# Designing a minibinder against a putative phosphoribosyltransferase from Cyanophyceae

Target sequence: MTKTRFRNRSEAGKLLASQLTQYANRPDVLVLGIPRGGVPVAAEVAAALNAPLDVCLVRKLGVPGHSELAMGAVAAGGFEVLNEELIDWMRISGHTIAEVADLELQELQHHDRIYRGENRR

Starting binder sequence: MKIKFSPKELAKLVKKFFPKAKLLVFAGYKDGDPEKQIEKAKDFDDEDYEFSISADMKLAIEAALKALAKKTGGDLDKEGIIVFEDDDDQ

Predicted starting complex, target first:
């Protein structure tokens, strides 16, 4: 466990909030954290601005055999976005896309239950 | 893999899922230098500002916005501050 890494994101969130003071204490502002590193930073921003925080869990749809490439992403609830240009260029089959998406959605749903149980607000 | 992504293109993406959005401030955080990320993302209507994000992070943001739009029916009556960490060296 690295306290420095957590503390650095806390300081990052405070710095971000200092640039967003026009949004402080407004009832019509929502802060959205994108996993992984964005969530702790968003929590600090939301706290500093006195605004609600929401987190949308997402997972990368990686190209099999090419872990550095993403052919898409999937969010909680099964909502997916595809990089159609990359898929066409690499000739990735719809079957492969569906297999990867199903696996990542299962992991996302498992992670969502754990996260929501611990950090529900 | 990195792509350049102007604030105008990001605003178009947001309005695709939230056509009634009032104001959506995109605040990006890159590891170790959040002040530079805020400066790059402070104004969606600033056509001279170029916002660079990895292709992976763009896909993640699109999926998140799509999920949020479906939960709200595209009628989110709130301004959003989207916070992410672009992990382009990983």
């Amino acid at each position: 466990m690295t306290k420095t890494r957590f503390r650095n994101r806390s300081e990052a969130g405070k710095l971000l909030a200092s640039q967003l003071t026009q949004y402080a204490n407004r009832p019509d502002v929502l802060v959205l954290g994108i996993p992984r590193g964005g969530v702790p930073v968003a929590a600090e921003v939301a706290a500093a601005l006195n605004a609600p925080l929401d987190v949308c869990l997402v997972r990368k749809l990686g190209v099999p055999g090419h872990s550095e490439l993403a052919m898409g992403a999937v969010a909680a609830g099964g909502f997916e976005v595809l990089n159609e240009e990359l898929i066409d260029w690499m000739r990735i089959s719809g079957h492969t896309i569906a297999e990867v998406a199903d696996l990542e959605l299962q992991e996302l749903q498992h992670h969502d239950r754990i996260y929501r149980g611990e950090n529900r607000r | 893999m990195k792509i350049k992504f102007s604030p105008k293109e990001l605003a178009k993406l947001v309005k695709k899922f939230f056509p009634k959005a009032k104001l959506l401030v995109f605040a990006g955080y890159k590891d170790g230098d959040p002040e530079k990320q805020i400066e790059k993302a402070k104004d969606f209507d600033d056509e001279d500002y170029e916002f660079s994000i990895s292709a992976d992070m763009k896909l993640a943001i699109e999926a998140a916005l799509k999920a949020l739009a479906k939960k709200t029916g595209g009628d989110l009556d709130k301004e959003g501050i989207i916070v992410f960490e672009d992990d382009d060296d990983q």

All structures and binding outcomes described here are computed predictions, not experimental measurements.

## The binder's second helix and fifth strand

Round 1 makes the binder replacement Lys70Ile, which is expected to leave affinity about the same. Lysine and isoleucine both rest against the target's Phe79, suggesting that the hydrocarbon part of either side chain serves this aromatic contact. The starting design is retained.

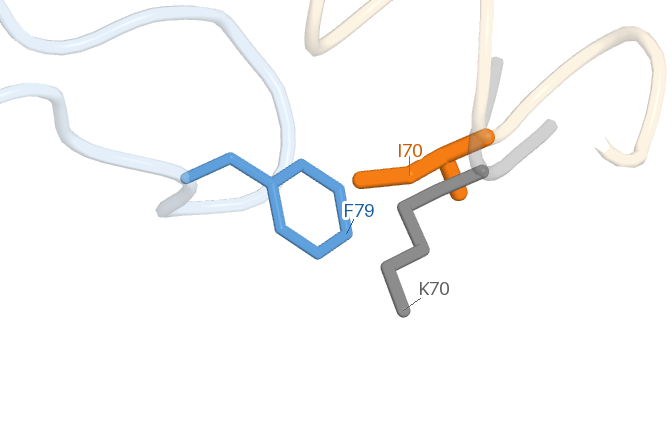
Lys70Ile beside target Phe79, with the old side chain in gray, the new one in orange and target residues in blue. Only one of the repeated predictions is pictured each time, with dashes for its possible hydrogen bonds; a bond that most other predictions lack is treated as absent in the text.

In round 2, Ala63Leu + Glu85Met is predicted to bind more weakly and is set aside. Beforehand, binder Ala63 lies against target Ala73, and binder Glu85 forms a salt bridge with target Arg9. Leucine may crowd the first site, and methionine cannot form the ion pair, but the variant cannot be placed reliably on the target, so neither explanation is established.

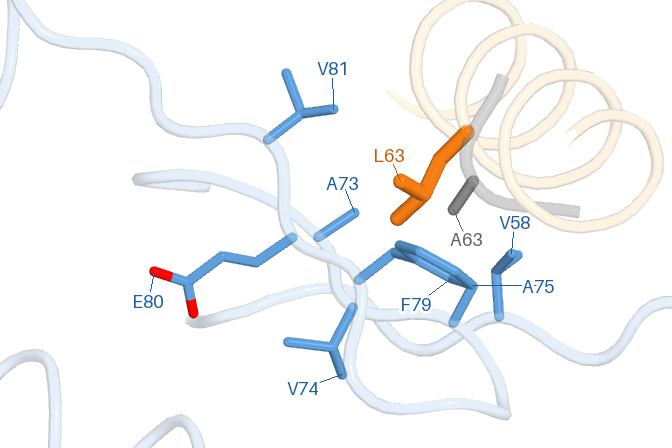
Ala63Leu among target residues including Val58, Ala73, Phe79 and Val81.

Round 3 tests Gly80Phe, which is expected to enhance affinity. The binder's glycine only grazes target Leu30, whereas the phenyl ring lies against it. Covering this hydrophobic side chain probably helps, as may phenylalanine's greater preference for a strand conformation. The variant becomes the best design so far.

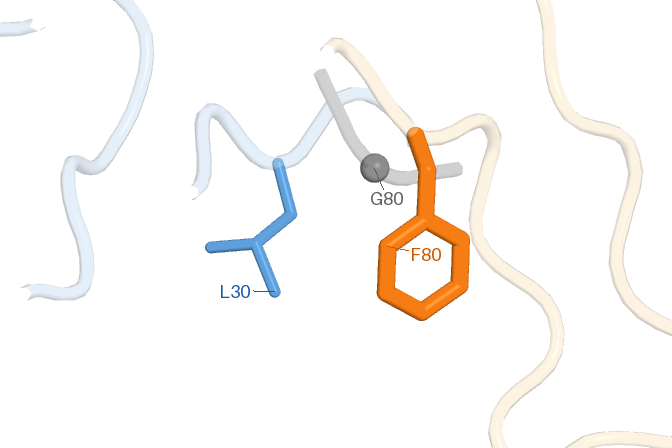
Gly80Phe next to target Leu30.

With Asp56Ser + Ala60Lys, the round 4 design is predicted to bind more tightly. Binder Ser56 still touches target Lys60 but gives up the aspartate's salt bridge to it. The binder's own position 60, formerly in only faint contact, now reaches along target Val58 and donates a hydrogen bond to the backbone of target Pro35. Lysine's long stem and polar tip plausibly suit this mixed surface, although the two effects are not separated. Both replacements are carried forward.

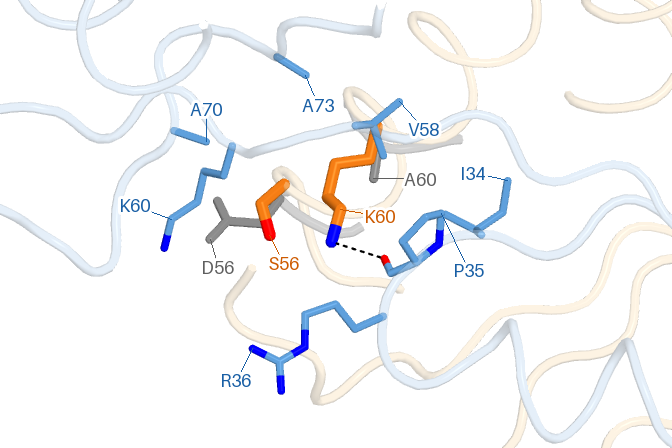
Asp56Ser + Ala60Lys near target Pro35, Val58 and Lys60.

Round 5 combines Lys60Ala + Phe80Pro + Val83Ala and is expected to be a much weaker binder. Binder Ala60 loses the hydrogen bond to target Pro35, and binder Pro80 scarcely reaches target Leu30. Binder Ala83 keeps its backbone hydrogen bonds but, unlike valine, misses target Leu16 and Val41. Any of these losses could contribute, and all three replacements are discarded.

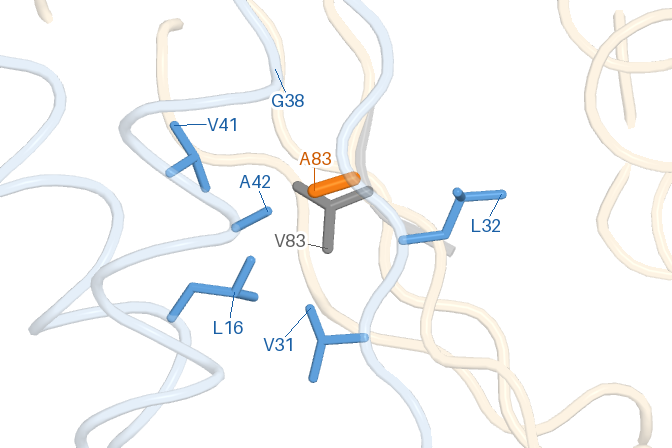
Val83Ala with target residues including Leu16, Val41 and Ala42.

Leu68Arg, in round 6, is expected to reduce affinity. The binder's leucine makes only marginal contact with target Leu30 and Asp54, while arginine forms a salt bridge with Asp54. The added contact does not explain the outcome, though partly burying a charge may cost more than the ion pair returns. Leu68 stays.

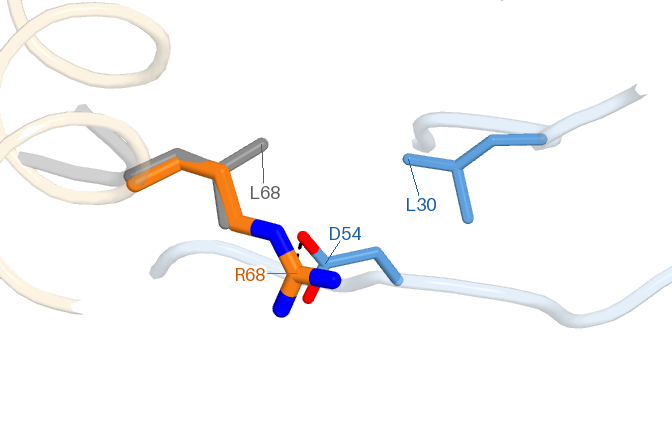
Leu68Arg beside target Leu30 and Asp54.

Round 7 introduces Phe80Leu, and the variant is predicted to bind more weakly. Both side chains touch target Leu30, but binder Ile82 loses its side-chain contact with target Leu32, even as new contacts appear elsewhere. The broad ring may cover this patch better than leucine does. Phe80 is retained.

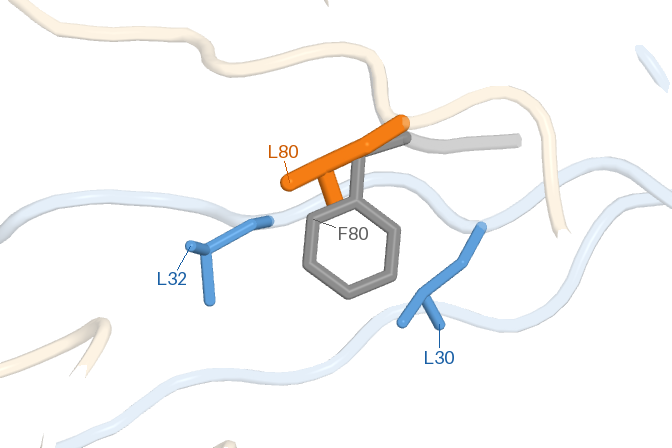
Phe80Leu near target Leu30 and Leu32.

## The paired strands and their surroundings

In round 8, Glu79Met is expected to reduce affinity sharply. Binder Glu79 helps pair the fifth strand with the target through backbone hydrogen bonds to target Asp28 and Leu30, despite sharing the charge of Asp28. Methionine could in principle make the same bonds, but the variant has no dependable modelled position, so the cause remains unclear. It is not kept.

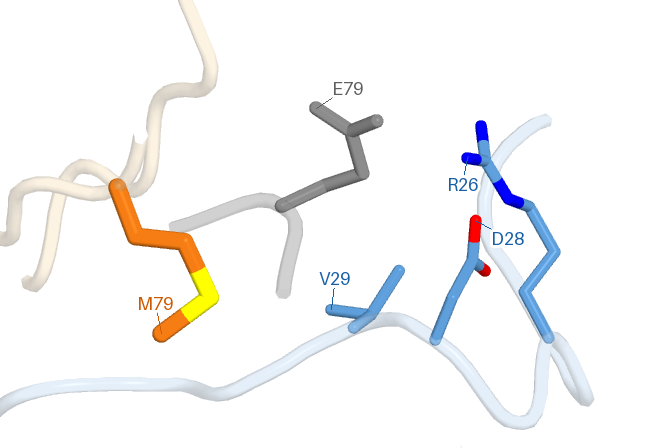
Glu79Met, laid onto the earlier design's pose, near target Arg26, Asp28 and Val29.

Round 9 brings together Gln37Met + Ala41Val + Val83Ile, giving what is expected to be a stronger binder. Binder Met37 just brushes target Leu16, and binder Val41 has no persistent target contact. Binder Ile83 preserves the backbone bonds to target Leu32 and Ile34 and the contacts with target Leu16, Val41 and Ala42, while also reaching Val45. Fuller occupation of this hydrophobic pocket is a plausible explanation, but no variant isolates it. All three replacements enter the best design so far.

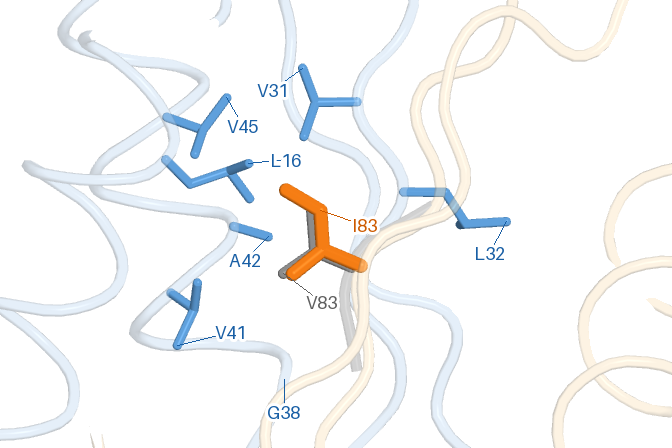
Val83Ile among target residues including Leu16, Val41, Ala42 and Val45.

The round 10 variant, Leu68Met + Ile82Phe + Ile83Met, is predicted to bind much more weakly. Binder Met68 gains contact with target Leu32, but binder Phe82 loses target Ile34 and binder Met83 loses target Val41. The hydrogen bond from binder Lys60 to target Pro35 also disappears. All three new residues are hydrophobic, which suggests that shape matters here, and β-branched isoleucine may suit the strand better. The set is dropped.

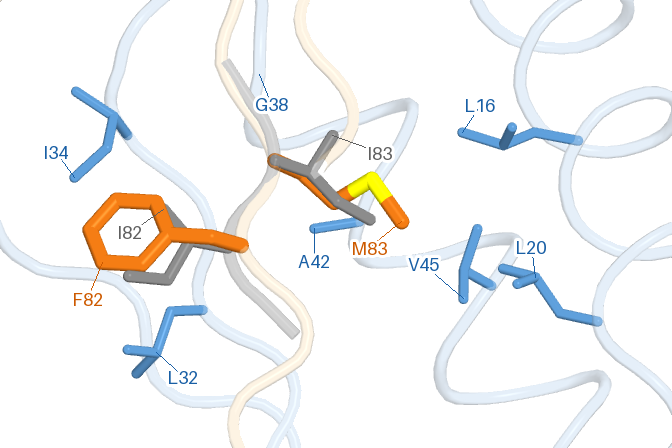
Ile82Phe + Ile83Met with target residues including Leu16, Leu32, Ile34 and Val45.

Round 11 tries Glu79Pro, which is expected to reduce affinity. In the best design so far, binder Glu79 forms a salt bridge with target Arg26 as well as its backbone bonds. Proline has neither a charge nor an amide hydrogen, and it loses both that bridge and the bond to target Asp28, keeping the bond to Leu30. This loosening of the strand's end probably contributes, and glutamate stays.

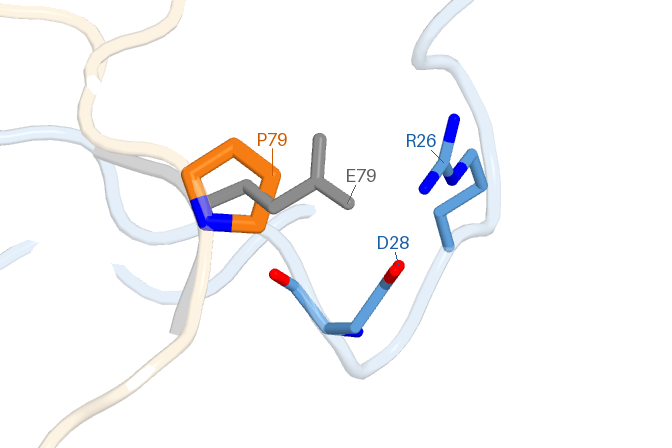
Glu79Pro beside target Arg26 and Asp28.

For Glu85Ile, in round 12, predicted affinity is essentially unchanged. The binder gives up a salt bridge with target Arg9 but lays isoleucine against target Arg9, Gly37 and Val41, while binder Asp87 takes over the ion pair. These changes may offset one another. The replacement is not adopted.

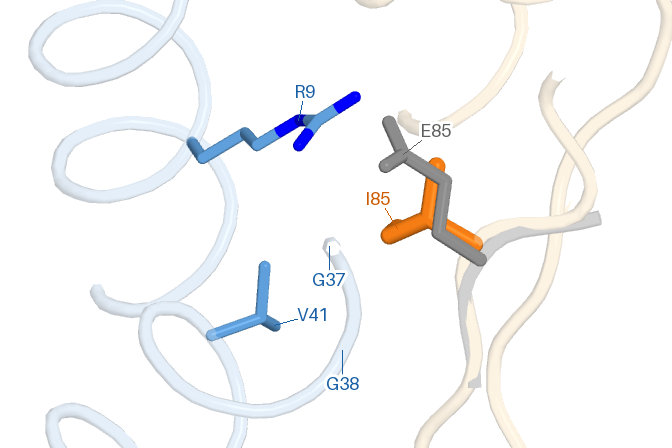
Glu85Ile near target Arg9, Gly37, Gly38 and Val41.

Round 13 pairs Val25Ile + Glu79Pro and is expected to be a weaker binder. Binder Ile25 keeps contact with target Tyr23 but loses Leu20. Binder Pro79 touches target Val29, yet again lacks the links to Arg26 and Asp28. Since Glu79Pro is unfavorable alone, the result says little about Val25Ile. Neither is kept.

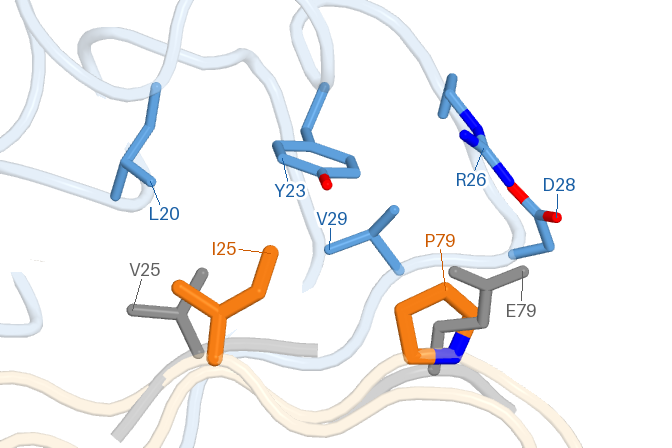
Val25Ile + Glu79Pro with target Leu20, Tyr23, Arg26, Asp28 and Val29.

Leu24Gly + Ala63Asn + Glu79Lys, in round 14, is predicted to bind more weakly. Binder Gly24 loses the leucine's contact with target Tyr23, while binder Asn63 adds a hydrogen bond to the backbone of target Ala73. Binder Lys79 retains the strand pairing and touches Tyr23 but cannot form a salt bridge with target Arg26. The losses may outweigh the gains, although no single replacement can be blamed. The best design so far is unchanged.

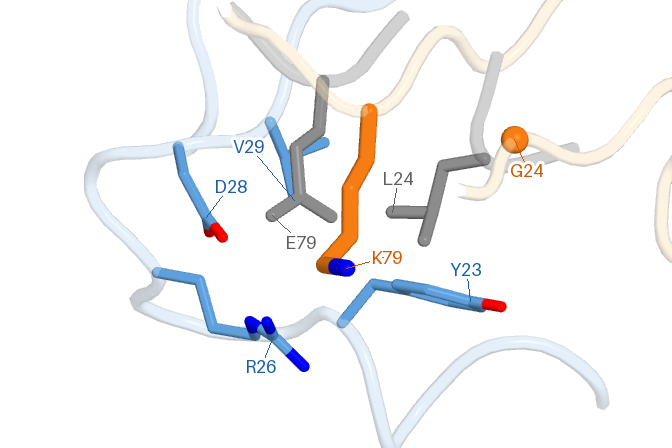
Leu24Gly + Glu79Lys near target Tyr23, Arg26, Asp28 and Val29.

In round 15, Leu68Arg + Glu79Pro is expected to reduce affinity greatly. Binder Pro79 again loses the links to target Arg26 and Asp28. Binder Arg68 pairs with target Asp54, but binder Lys71 loses its own bridge to that residue, so one ion pair appears merely to displace another. Each replacement is unfavorable alone, and their costs seem to accumulate. Both are discarded.

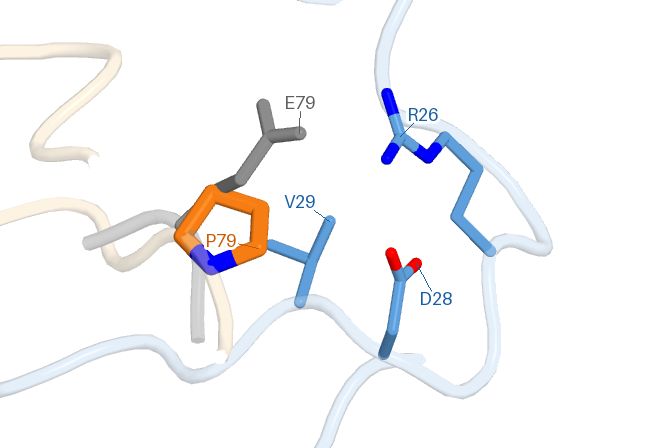
Glu79Pro with target Arg26, Asp28 and Val29.

## The binder's second strand

Round 16 makes Tyr29Val, with little change in predicted affinity. The binder's tyrosine lies against target Ala12 and Val41, which the shorter valine hardly reaches. This suggests that the ring's contacts contribute little overall. Tyr29 is retained.

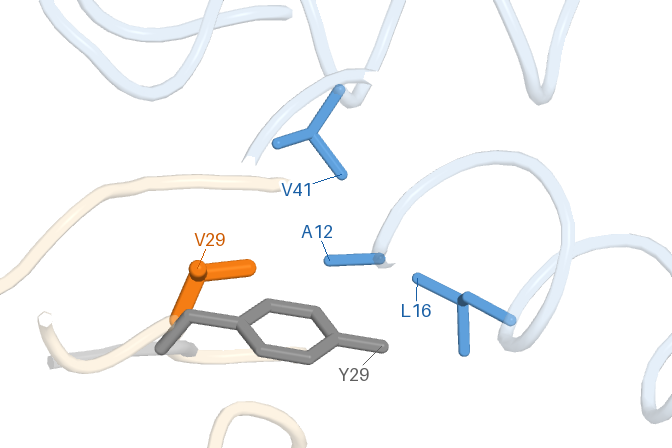
Tyr29Val near target Ala12, Leu16 and Val41.

## The complete interface

The best design overall comes from round 9 and carries Gln37Met + Ala41Val + Asp56Ser + Ala60Lys + Gly80Phe + Val83Ile. It is predicted to bind much more tightly than the starting design, and its interface is modelled with confidence.

Final binder sequence: MKIKFSPKELAKLVKKFFPKAKLLVFAGYKDGDPEKMIEKVKDFDDEDYEFSISASMKLKIEAALKALAKKTGGDLDKEFIIIFEDDDDQ

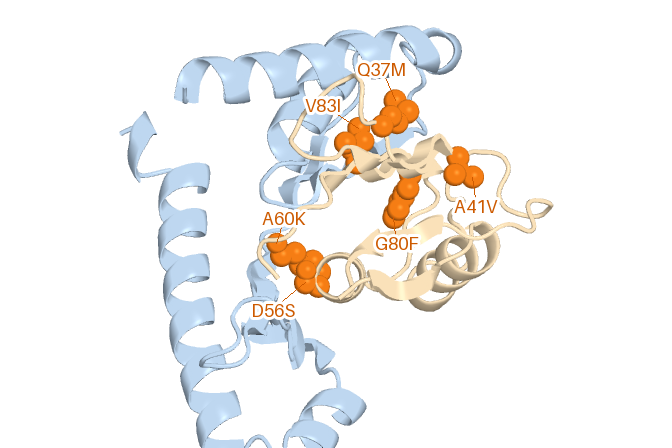
The final complex, with the target in pale blue, the binder in pale orange and side chains that differ from the start as orange spheres.

The predictions favor a binder strand, residues 79 to 83, that pairs through its backbone with target Asp28, Leu30, Leu32 and Ile34. Along it, they favor Glu79 near target Arg26, an aromatic Phe80 over target Leu30, and β-branched hydrophobic side chains at 81 to 83. Binder Ile83 occupies the pocket formed by target Leu16, Val41, Ala42 and Val45.

On the binder's second helix, the favored arrangement has Ser56 together with Lys60, which reaches the backbone of target Pro35. It also keeps a small Ala63 against target Ala73 and lets Lys71 pair with target Asp54. Binder positions 29, 70 and 85 appear more tolerant, each accepting a branched aliphatic residue with little predicted change.

The models disfavor proline or methionine at binder position 79, leucine in place of Phe80, and arginine at 68. Alanine or methionine at 83, phenylalanine at 82 and larger residues at 63 also warrant caution, though each appears only in combination with other replacements. Overall, the predictions favor intact strand pairing and well-fitted hydrophobic side chains over simply adding bulk or salt bridges.